Engineer: The target is an SRPBCC family protein from Flavobacterium.
Target sequence: MKVTSLQINSFTYSLLHKVNAKILEWDLEPLVGKALYSKHHSAGYLELKMYFDKQSEYSKNEIIWNIPDYPIAIETINYKLEIQDGLSAFIKYMSALRGESVYLTFEINDIAFDITSTMKRPFENATIYALISCFDKETIPFSEERIKGMKDTTAWLLERNELF
Starting minibinder sequence: SEEEKEIEKQMKKLEKLAVELEEKMEEYEKKAKKSGGGGISADLIRDVSILTRYYKKIMKKVNEAGGKVSLDDQSRYIKLATKFAENLIELL

Modelled complex:
């Protein structure tokens, strides 16, 4: 865990307090959240679904990647690691807030990225914002036009089989 | 045509950015040589290196495109190169 990541995590983590009551009330039924984070020449969008898997015989946290593997993003943005870090922070936060161990399944159902992004961890921040949007749909607005543009550019590059 | 005029406008913007970026890169490289890189963060060095490589790759496509790709593809290469140049200039 880097010092810079910890500082970003502390600020973004504090935003969760706005949905504390909703987190405490949550009966672990499926919730869907989505967010675009765009700051400091970096951008990341994701959509996730989270729930307690009553059919699991094991107390565990799990990520299901319902998205293609995007090799373009690996060199400039480690989106999988960033999302994992954000989800882990949320589990710790929720566990502390509720005073109990928390075990959730997270489905990552959509992403978009900007291949011109710098290393400002856009998906770690977007993960926290998406989690907040599970509980408050109007806290973090985003431009759907920009998401479409990011996806169109990525598709255009993939169609040409061009790697960065 | 209107499409060709728009591409010409995009190219003029990119050409201005390319000149500015070249100047910024020269200043950056002099700073890196003088201090042995001691005043430049590892994150900045990495970002500049990656974005510069991508920018040069896309600029090669821009320079090779004339008459060989659709006007839409040519415009997309120019816009992408512009975005890389703008982000590099801001970093530097």
């Amino acid at each position: 865990m880097k010092v810079t990541s910890l500082q970003i995590n502390s600020f973004t983590y504090s935003l969760l307090h706005k949905v504390n009551a909703k987190i405490l009330e949550w009966d672990l039924e499926p919730l869907v959240g989505k967010a675009l984070y765009s700051k400091h020449h970096s951008a990341g969008y994701l959509e996730l679904k989270m729930y307690f898997d009553k059919q699991s015989e094991y107390s565990k946290n799990e990520i299901i990647w319902n998205i293609p593997d995007y090799p373009i993003a690996i060199e400039t943005i480690n989106y999988k690691l960033e999302i994992q870090d954000g989800l882990s922070a949320f589990i710790k936060y929720m566990s502390a807030l509720r005073g109990e161990s928390v075990y959730l399944t997270f489905e990552i159902n959509d992403i978009a990225f900007d291949i011109t992004s710098t290393m400002k961890r856009p998906f770690e921040n977007a993960t926290i914002y998406a989690l907040i949007s599970c509980f408050d749909k109007e806290t973090i607005p985003f431009s759907e036009e920009r998401i479409k543009g990011m996806k169109d550019t990525t598709a255009w590059l993939l169609e040409r089989n061009e790697l960065f | 045509s209107e499409e060709e005029k728009e591409i010409e406008k995009q190219m003029k913007k990119l050409e201005k950015l390319a000149v500015e970026l070249e100047e910024k890169m020269e200043e950056y490289e002099k700073k890196a040589k003088k201090s042995g890189g001691g005043g430049i963060s590892a994150d900045l060095i990495r970002d500049v290196s990656i974005l510069t490589r991508y920018y040069k790759k896309i600029m090669k496509k821009v320079n090779e495109a004339g008459g060989k790709v659709s006007l839409d593809d040519q415009s997309r290469y120019i816009k992408l190169a512009t975005k890389f140049a703008e982000n590099l200039i801001e970093l530097l």
The structures and the effects on binding discussed here all come from a structure prediction model's scoring of the interface; none is measured.

Engineer: Step one makes two replacements in the starting design, the first incumbent: Asp43 to Glu on helix 2 and Leu91 to Glu on helix 3. Asp43 has no steady target contact, while Leu91 rests against the target's Thr118. What happens?

Analyst: The pair is expected to enhance affinity, so both replacements carry forward. Glu91 stays beside Thr118 and adds a salt bridge to the target's Lys120, which the binder's Asp47 now also pairs with. Glu43 still touches nothing steadily. A negative side chain near Lys120 probably helps, though the two replacements are not separated.

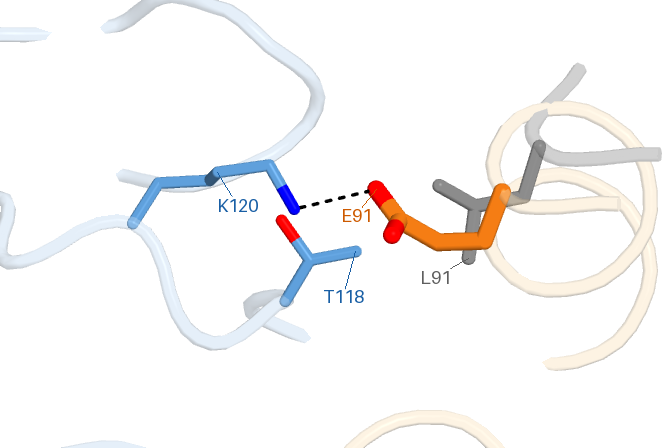
Close-up of Leu91 to Glu, with the old side chain gray, the new one orange, and the target's Thr118 and Lys120 blue. These views use one predicted model apiece and draw its polar contacts as dashes; the description keeps to bonds found in a majority of the models.

Engineer: Step two combines Tyr54 to His on helix 2 with Leu80 to Phe on helix 3. In the incumbent, Tyr54 hydrogen-bonds to the side chain and backbone of the target's Glu75 and touches Leu163. Leu80 sits against the target's Trp156 and Leu157. Does the pair help?

Analyst: No, it is predicted to be deleterious, and the incumbent stands. His54 gives up the Glu75 bonds and rests on the target's Phe164. Phe80 spreads over Ile115, Thr116, Thr153, Trp156 and Leu157. That wider reach doesn't pay off here, and the contacts don't settle which replacement is to blame.

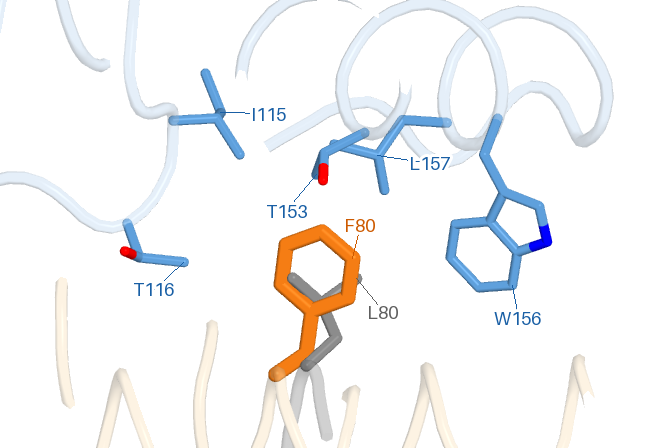
Close-up of Leu80 to Phe, with the target's Ile115, Thr116, Thr153, Trp156 and Leu157.

Engineer: Step three turns to helix 3 alone, with Asp73 to Tyr and Arg76 to Phe. Asp73 hydrogen-bonds to the target's Trp156 and forms a salt bridge with Arg160; Arg76 lies against Trp156. How does the complex respond?

Analyst: It is predicted to be strongly destabilized, so neither replacement is kept. The model can't place the variant reliably, which leaves no new contacts to interpret. One likely cost is charge: Tyr73 is neutral and cannot replace Asp73's salt bridge to Arg160.

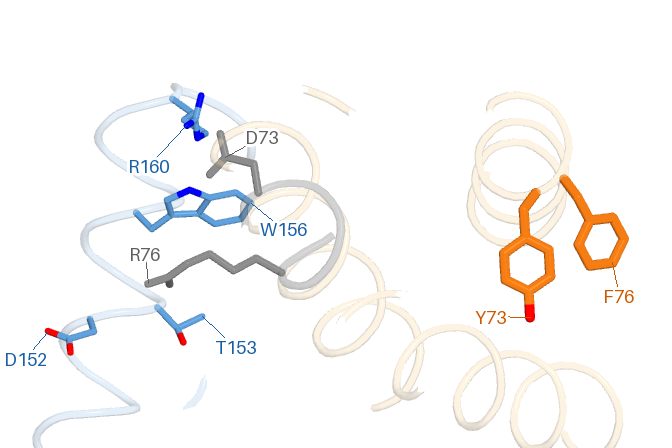
Close-up of Asp73 to Tyr and Arg76 to Phe, laid onto the earlier design's pose, with the target's Asp152, Thr153, Trp156 and Arg160.

Engineer: Step four stays on that helix: Arg76 to Tyr and Tyr77 to Lys. Arg76 again starts against the target's Trp156. Tyr77 touches Trp156 too, and hydrogen-bonds to Glu162. What is the verdict?

Analyst: The modelled interface deteriorates badly, and the incumbent stays. Once more the variant has no trustworthy placement. Lys77 could in principle attract Glu162, but it lacks the aromatic ring that Tyr77 offers Trp156, a plausible part of the loss.

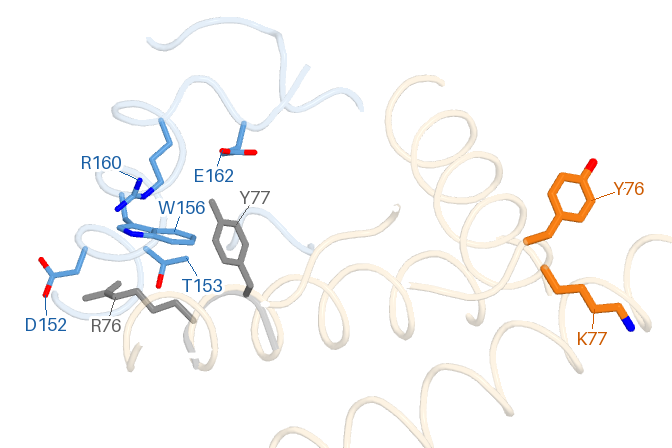
Close-up of Arg76 to Tyr and Tyr77 to Lys, laid onto the earlier design's pose, with the target's Asp152, Thr153, Trp156, Arg160 and Glu162.

Engineer: Step five brings back Tyr54 to His, now with Asp47 to Ser, both on helix 2. Asp47 touches the target's Thr118 and Met119, hydrogen-bonds to Met119's backbone and pairs with Lys120. Tyr54 has its Glu75 hydrogen bonds and its Leu163 contact. Is this exchange worthwhile?

Analyst: The pair is predicted to be beneficial, and both replacements join the incumbent. Ser47 hardly reaches Thr118 and Met119. His54 hydrogen-bonds to the target's Thr76 and rests on Thr76 and Phe164, while the binder's Glu43 now hydrogen-bonds to the side chain and backbone of Ser5. Being both polar and aromatic, His probably suits Thr76 and Phe164, but the pair shares the credit.

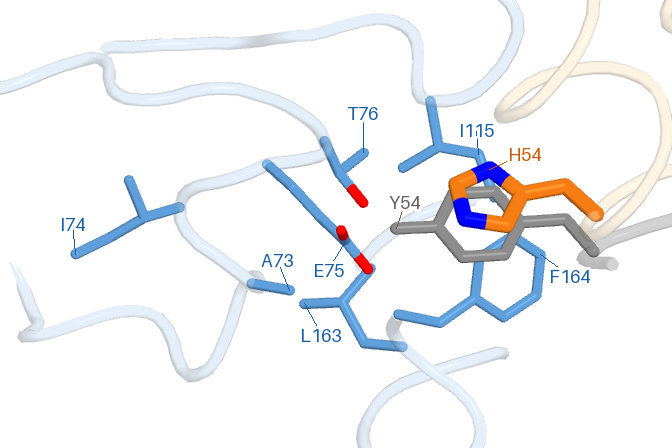
Close-up of Tyr54 to His, with the target's Ala73, Ile74, Glu75, Thr76, Ile115, Leu163 and Phe164.

Engineer: Step six pairs Val19 to Lys on helix 1 with Phe84 to Ile on helix 3. Val19 has no steady target contact; Phe84 covers the target's Ile115, Thr116 and Phe164. Can Ile do the same job?

Analyst: Apparently not: the pair is expected to reduce affinity, and the incumbent is unchanged. Ile84 keeps only Thr116, and Lys19 touches nothing steadily. The lost nonpolar contact with Ile115 and Phe164 is a likely cost.

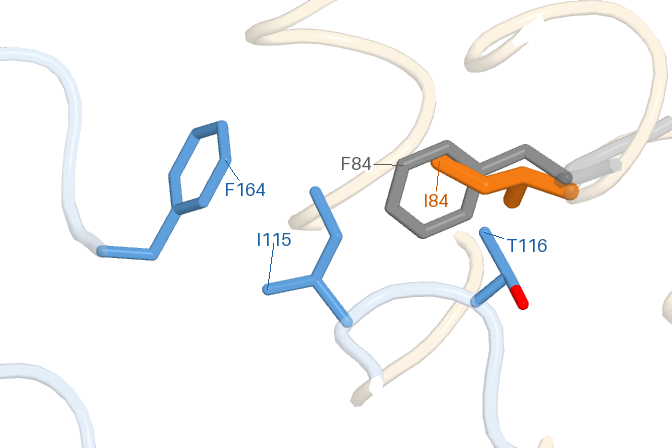
Close-up of Phe84 to Ile, with the target's Ile115, Thr116 and Phe164.

Engineer: Step seven tries Phe84 to Ile again, beside Lys83 to Arg. Lys83 forms a salt bridge with the target's Asp114 and touches Thr116; Phe84 has its three contacts as before. Does the new partner change the result?

Analyst: The complex is again predicted to be destabilized, and nothing is carried forward. Arg83 retains both contacts but comes near the target's Arg146, a like charge that may be unwelcome. Ile84 is again left with Thr116 alone.

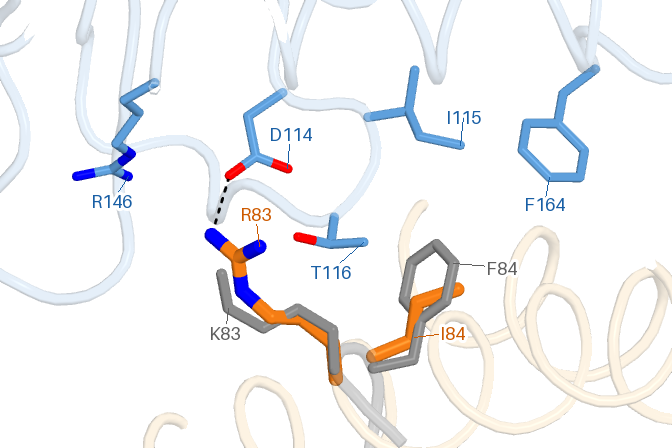
Close-up of Lys83 to Arg and Phe84 to Ile, with the target's Asp114, Ile115, Thr116, Arg146 and Phe164.

Engineer: Step eight puts Phe84 to Ile with Glu86 to Lys, also on helix 3. Glu86 has no steady target contact, and Phe84 still covers Ile115, Thr116 and Phe164. What now?

Analyst: This pair, too, is predicted to be deleterious, so the incumbent holds. Lys86 makes no steady contact, and Ile84 touches only Thr116. Elsewhere, the binder's Arg53 loses its salt bridge to the target's Glu75. The reduced nonpolar contact at 84 remains the simplest inference.

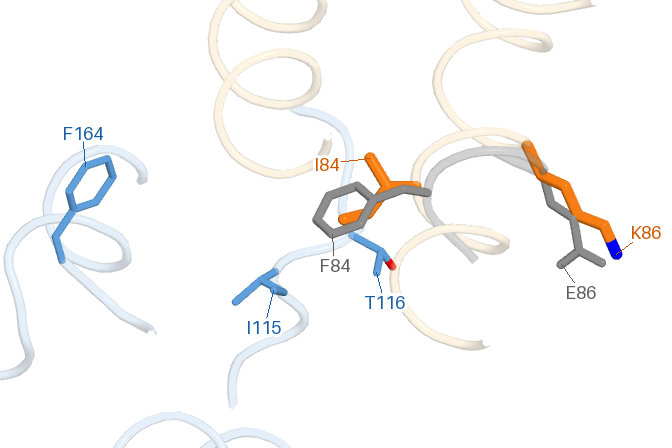
Close-up of Phe84 to Ile, shown from the variant that also carries Glu86 to Lys, with the target's Ile115, Thr116 and Phe164.

Engineer: Step nine joins Phe84 to Ile with Ala32 to Val on helix 1. Ala32 doesn't touch the target steadily, and Phe84's contacts are unchanged. Is the outcome any different?

Analyst: The modelled interface deteriorates here as well, and both replacements are dropped. Val32 gains no contact, and Ile84 keeps just Thr116. Ile84 has now appeared with four different partners, each time with a loss. It is never tested alone, but the pattern points to position 84.

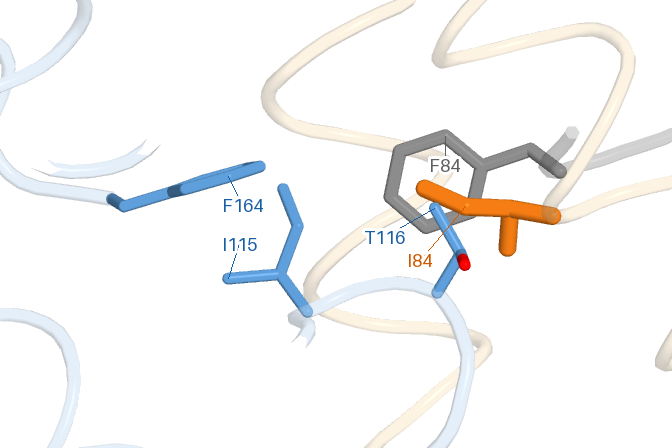
Close-up of Phe84 to Ile, shown from the variant that also carries Ala32 to Val, with the target's Ile115, Thr116 and Phe164.

Engineer: Step ten leaves Phe84 in place and makes Asp72 to Glu and Lys83 to Arg, both on helix 3. Asp72 has no steady target contact; Lys83 holds Asp114 and Thr116. Both replacements preserve charge. Are they tolerated?

Analyst: Not according to the model, which expects them to reduce affinity; the incumbent remains. Arg83 keeps the salt bridge and the Thr116 contact, and Glu72 touches nothing steadily. Glu43, on helix 2, loses all its contact with the target's Ser5. Nothing at the replaced positions explains why.

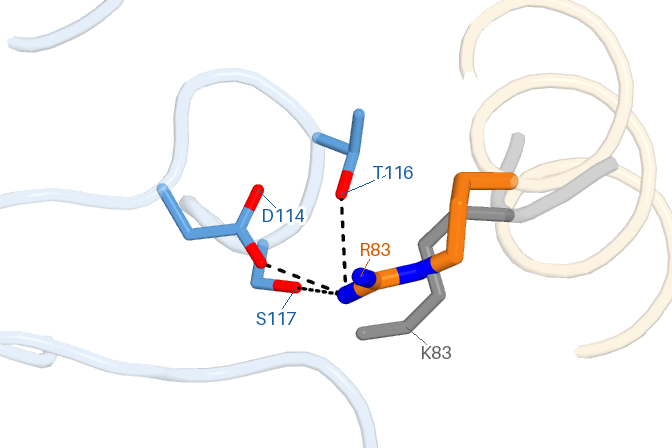
Close-up of Lys83 to Arg, with the target's Asp114, Thr116 and Ser117.

Engineer: Step eleven changes two neighbours on helix 3, Lys83 to Phe and Phe84 to Leu. Lys83 pairs with the target's Asp114 and touches Thr116, and Phe84 covers Ile115, Thr116 and Phe164. How does this swap fare?

Analyst: It is predicted to be highly deleterious and is not kept. Phe83 and Leu84 both touch Thr116, but the Asp114 salt bridge is gone, as are the contacts with Ile115 and Phe164. A neutral Phe cannot answer Asp114's charge, which probably contributes.

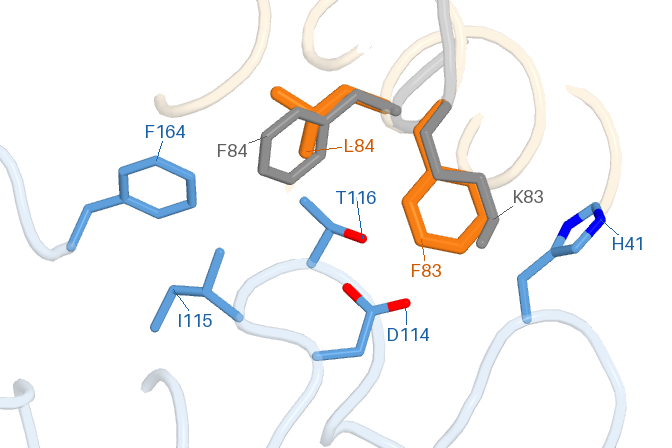
Close-up of Lys83 to Phe and Phe84 to Leu, with the target's His41, Asp114, Ile115, Thr116 and Phe164.

Engineer: Step twelve revisits two earlier positions, with Glu43 to Ala and Glu91 to Arg. Glu43 hydrogen-bonds to the target's Ser5. Glu91 touches Thr118, pairs with Lys120, and uses its own backbone to hydrogen-bond to Lys2. What follows?

Analyst: A large loss of affinity is expected, so both Glu residues stay. Ala43 has no steady contact, and Arg91 keeps only Thr118. Arg carries the same charge as Lys120, so attraction probably gives way to repulsion there.

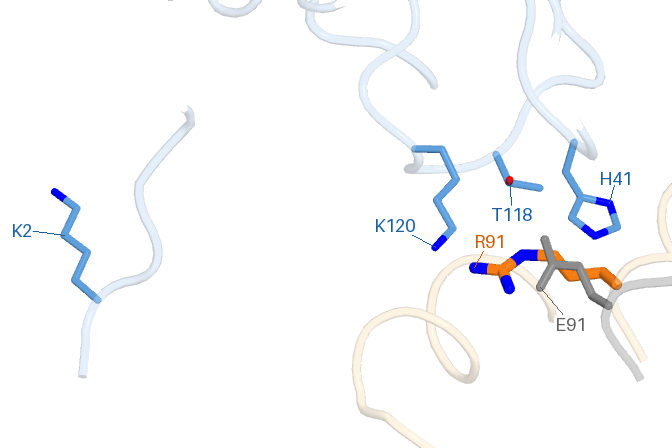
Close-up of Glu91 to Arg, with the target's Lys2, His41, Thr118 and Lys120.

Engineer: Step thirteen makes Arg76 to Ala and Tyr77 to Arg. In the present incumbent, Arg76 forms a salt bridge with the target's Asp152 and lies against Trp156. Tyr77 touches Trp156 and Glu162, with a hydrogen bond to the latter. Does moving the positive charge along one place work?

Analyst: The complex is predicted to be severely destabilized, and the incumbent stands. Arg77 does form a salt bridge with Glu162 and still touches Trp156, as does Ala76. Uncharged Ala76, however, cannot pair with Asp152, a likely part of the cost.

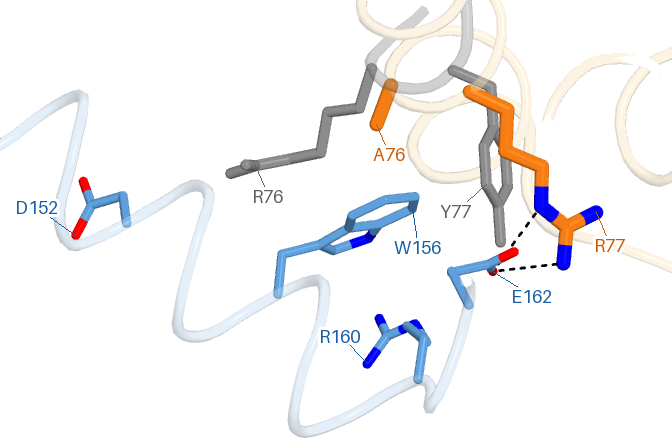
Close-up of Arg76 to Ala and Tyr77 to Arg, with the target's Asp152, Trp156, Arg160 and Glu162.

Engineer: Step fourteen reverses an accepted replacement, Ser47 to Asp, and adds Lys61 to Leu, both on helix 2. Ser47 makes only marginal contact with the target's Thr118 and Met119; Lys61 has a salt bridge to Glu162. Which way does this go?

Analyst: Sharply down: the modelled interface deteriorates, and neither replacement is kept. Asp47 recovers Thr118, Met119 and the Lys120 salt bridge, yet that doesn't rescue the design. Leu61 still touches Glu162 but, being uncharged, cannot pair with it, which probably hurts.

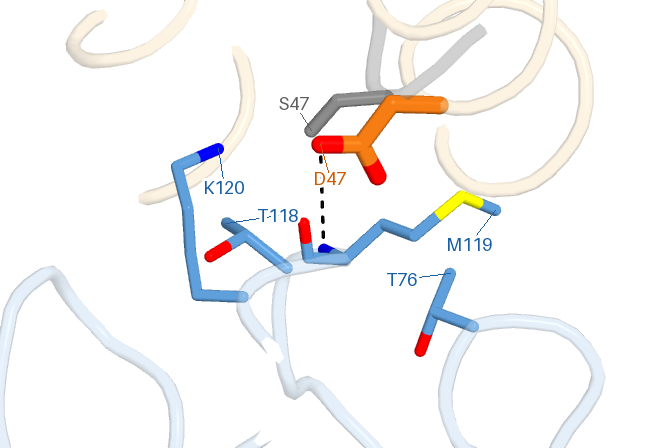
Close-up of Ser47 to Asp, with the target's Thr76, Thr118, Met119 and Lys120.

Engineer: Step fifteen enlarges two helix 3 side chains, Leu80 to Phe and Phe84 to Trp. Leu80 rests on the target's Leu157, and Phe84 on Ile115, Thr116 and Phe164. Does more aromatic surface help?

Analyst: The pair is predicted to be strongly deleterious, leaving the incumbent as it is. Phe80 reaches Thr116, Thr153, Trp156 and Leu157, but Trp84 retains only Thr116. Both new side chains are larger, and this surface may not accommodate the added bulk.

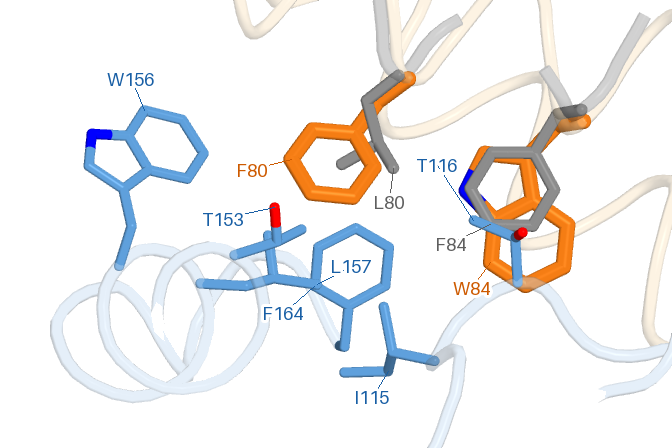
Close-up of Leu80 to Phe and Phe84 to Trp, with the target's Ile115, Thr116, Thr153, Trp156, Leu157 and Phe164.

Engineer: Step sixteen goes polar, with Ile50 to Gln on helix 2 and Leu80 to Gln on helix 3. Ile50 rests on the target's Met119 and Leu80 on Leu157. Can Gln stand in for either?

Analyst: The model suggests not: affinity is expected to fall greatly, and both replacements are rejected. Gln50 shifts to Thr76, and Gln80 has only faint contact around Trp156 and Leu157. Polar Gln is probably a poor match for nonpolar Met119 and Leu157.

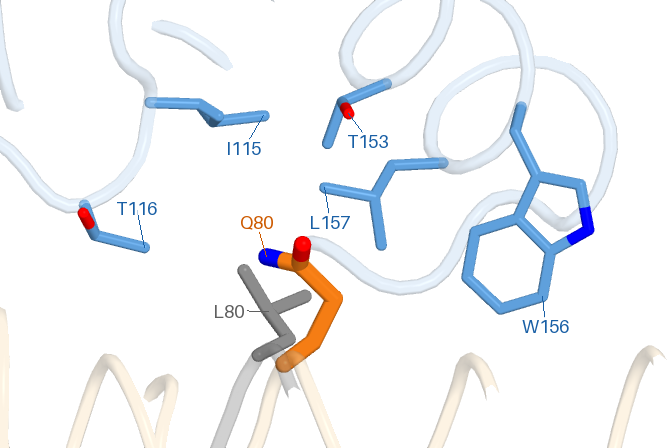
Close-up of Leu80 to Gln, with the target's Ile115, Thr116, Thr153, Trp156 and Leu157.

Engineer: Which design is best overall?

Analyst: The incumbent from step five, carrying Glu43, Ser47, His54 and Glu91. Its predicted affinity is far better than the starting design's.
Best design sequence: SEEEKEIEKQMKKLEKLAVELEEKMEEYEKKAKKSGGGGISAELIRSVSILTRHYKKIMKKVNEAGGKVSLDDQSRYIKLATKFAENLIEEL

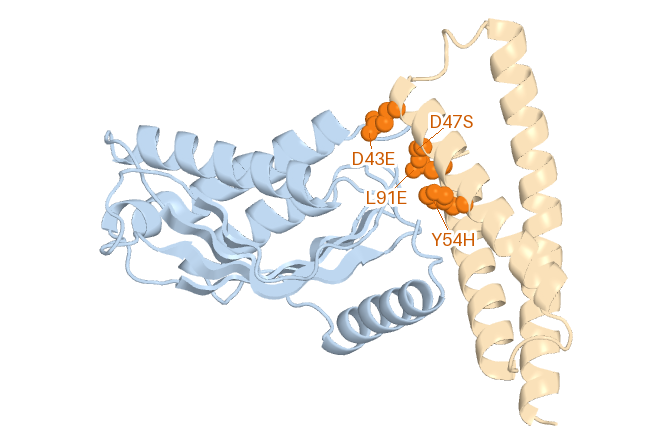
The whole final complex, with the target pale blue, the binder pale orange, and the side chains that differ from the start shown as orange spheres.

Engineer: What does this target want from a binder?

Analyst: The predictions favor matched charges around a nonpolar core. On the binder's helix 3, Asp73 faces the target's Arg160, Arg76 faces Asp152, Lys83 faces Asp114 and Glu91 faces Lys120; on helix 2, Lys61 faces Glu162. Avoid neutral side chains at 73, 76, 83 and 61, and a positive one at 91. Even Arg for Lys83 appears only in losing pairs.

Between those charges, keep Leu80 on Leu157, Phe84 on Ile115 and Phe164, and Ile50 on Met119. Ile, Leu and Trp all lose at 84, as do Phe and Gln at 80. Tyr77 seems to need both its ring and its hydrogen bond to Glu162, since neither Lys nor Arg replaces it successfully.

On helix 2, Glu43 beside Ser5 and His54 beside Thr76 and Phe164 look favorable, though His54 also appears in one losing pair. Ser47 belongs to the best design despite touching little, so counting contacts is a poor guide. Because every step changes two residues, these lessons about single positions remain inferences.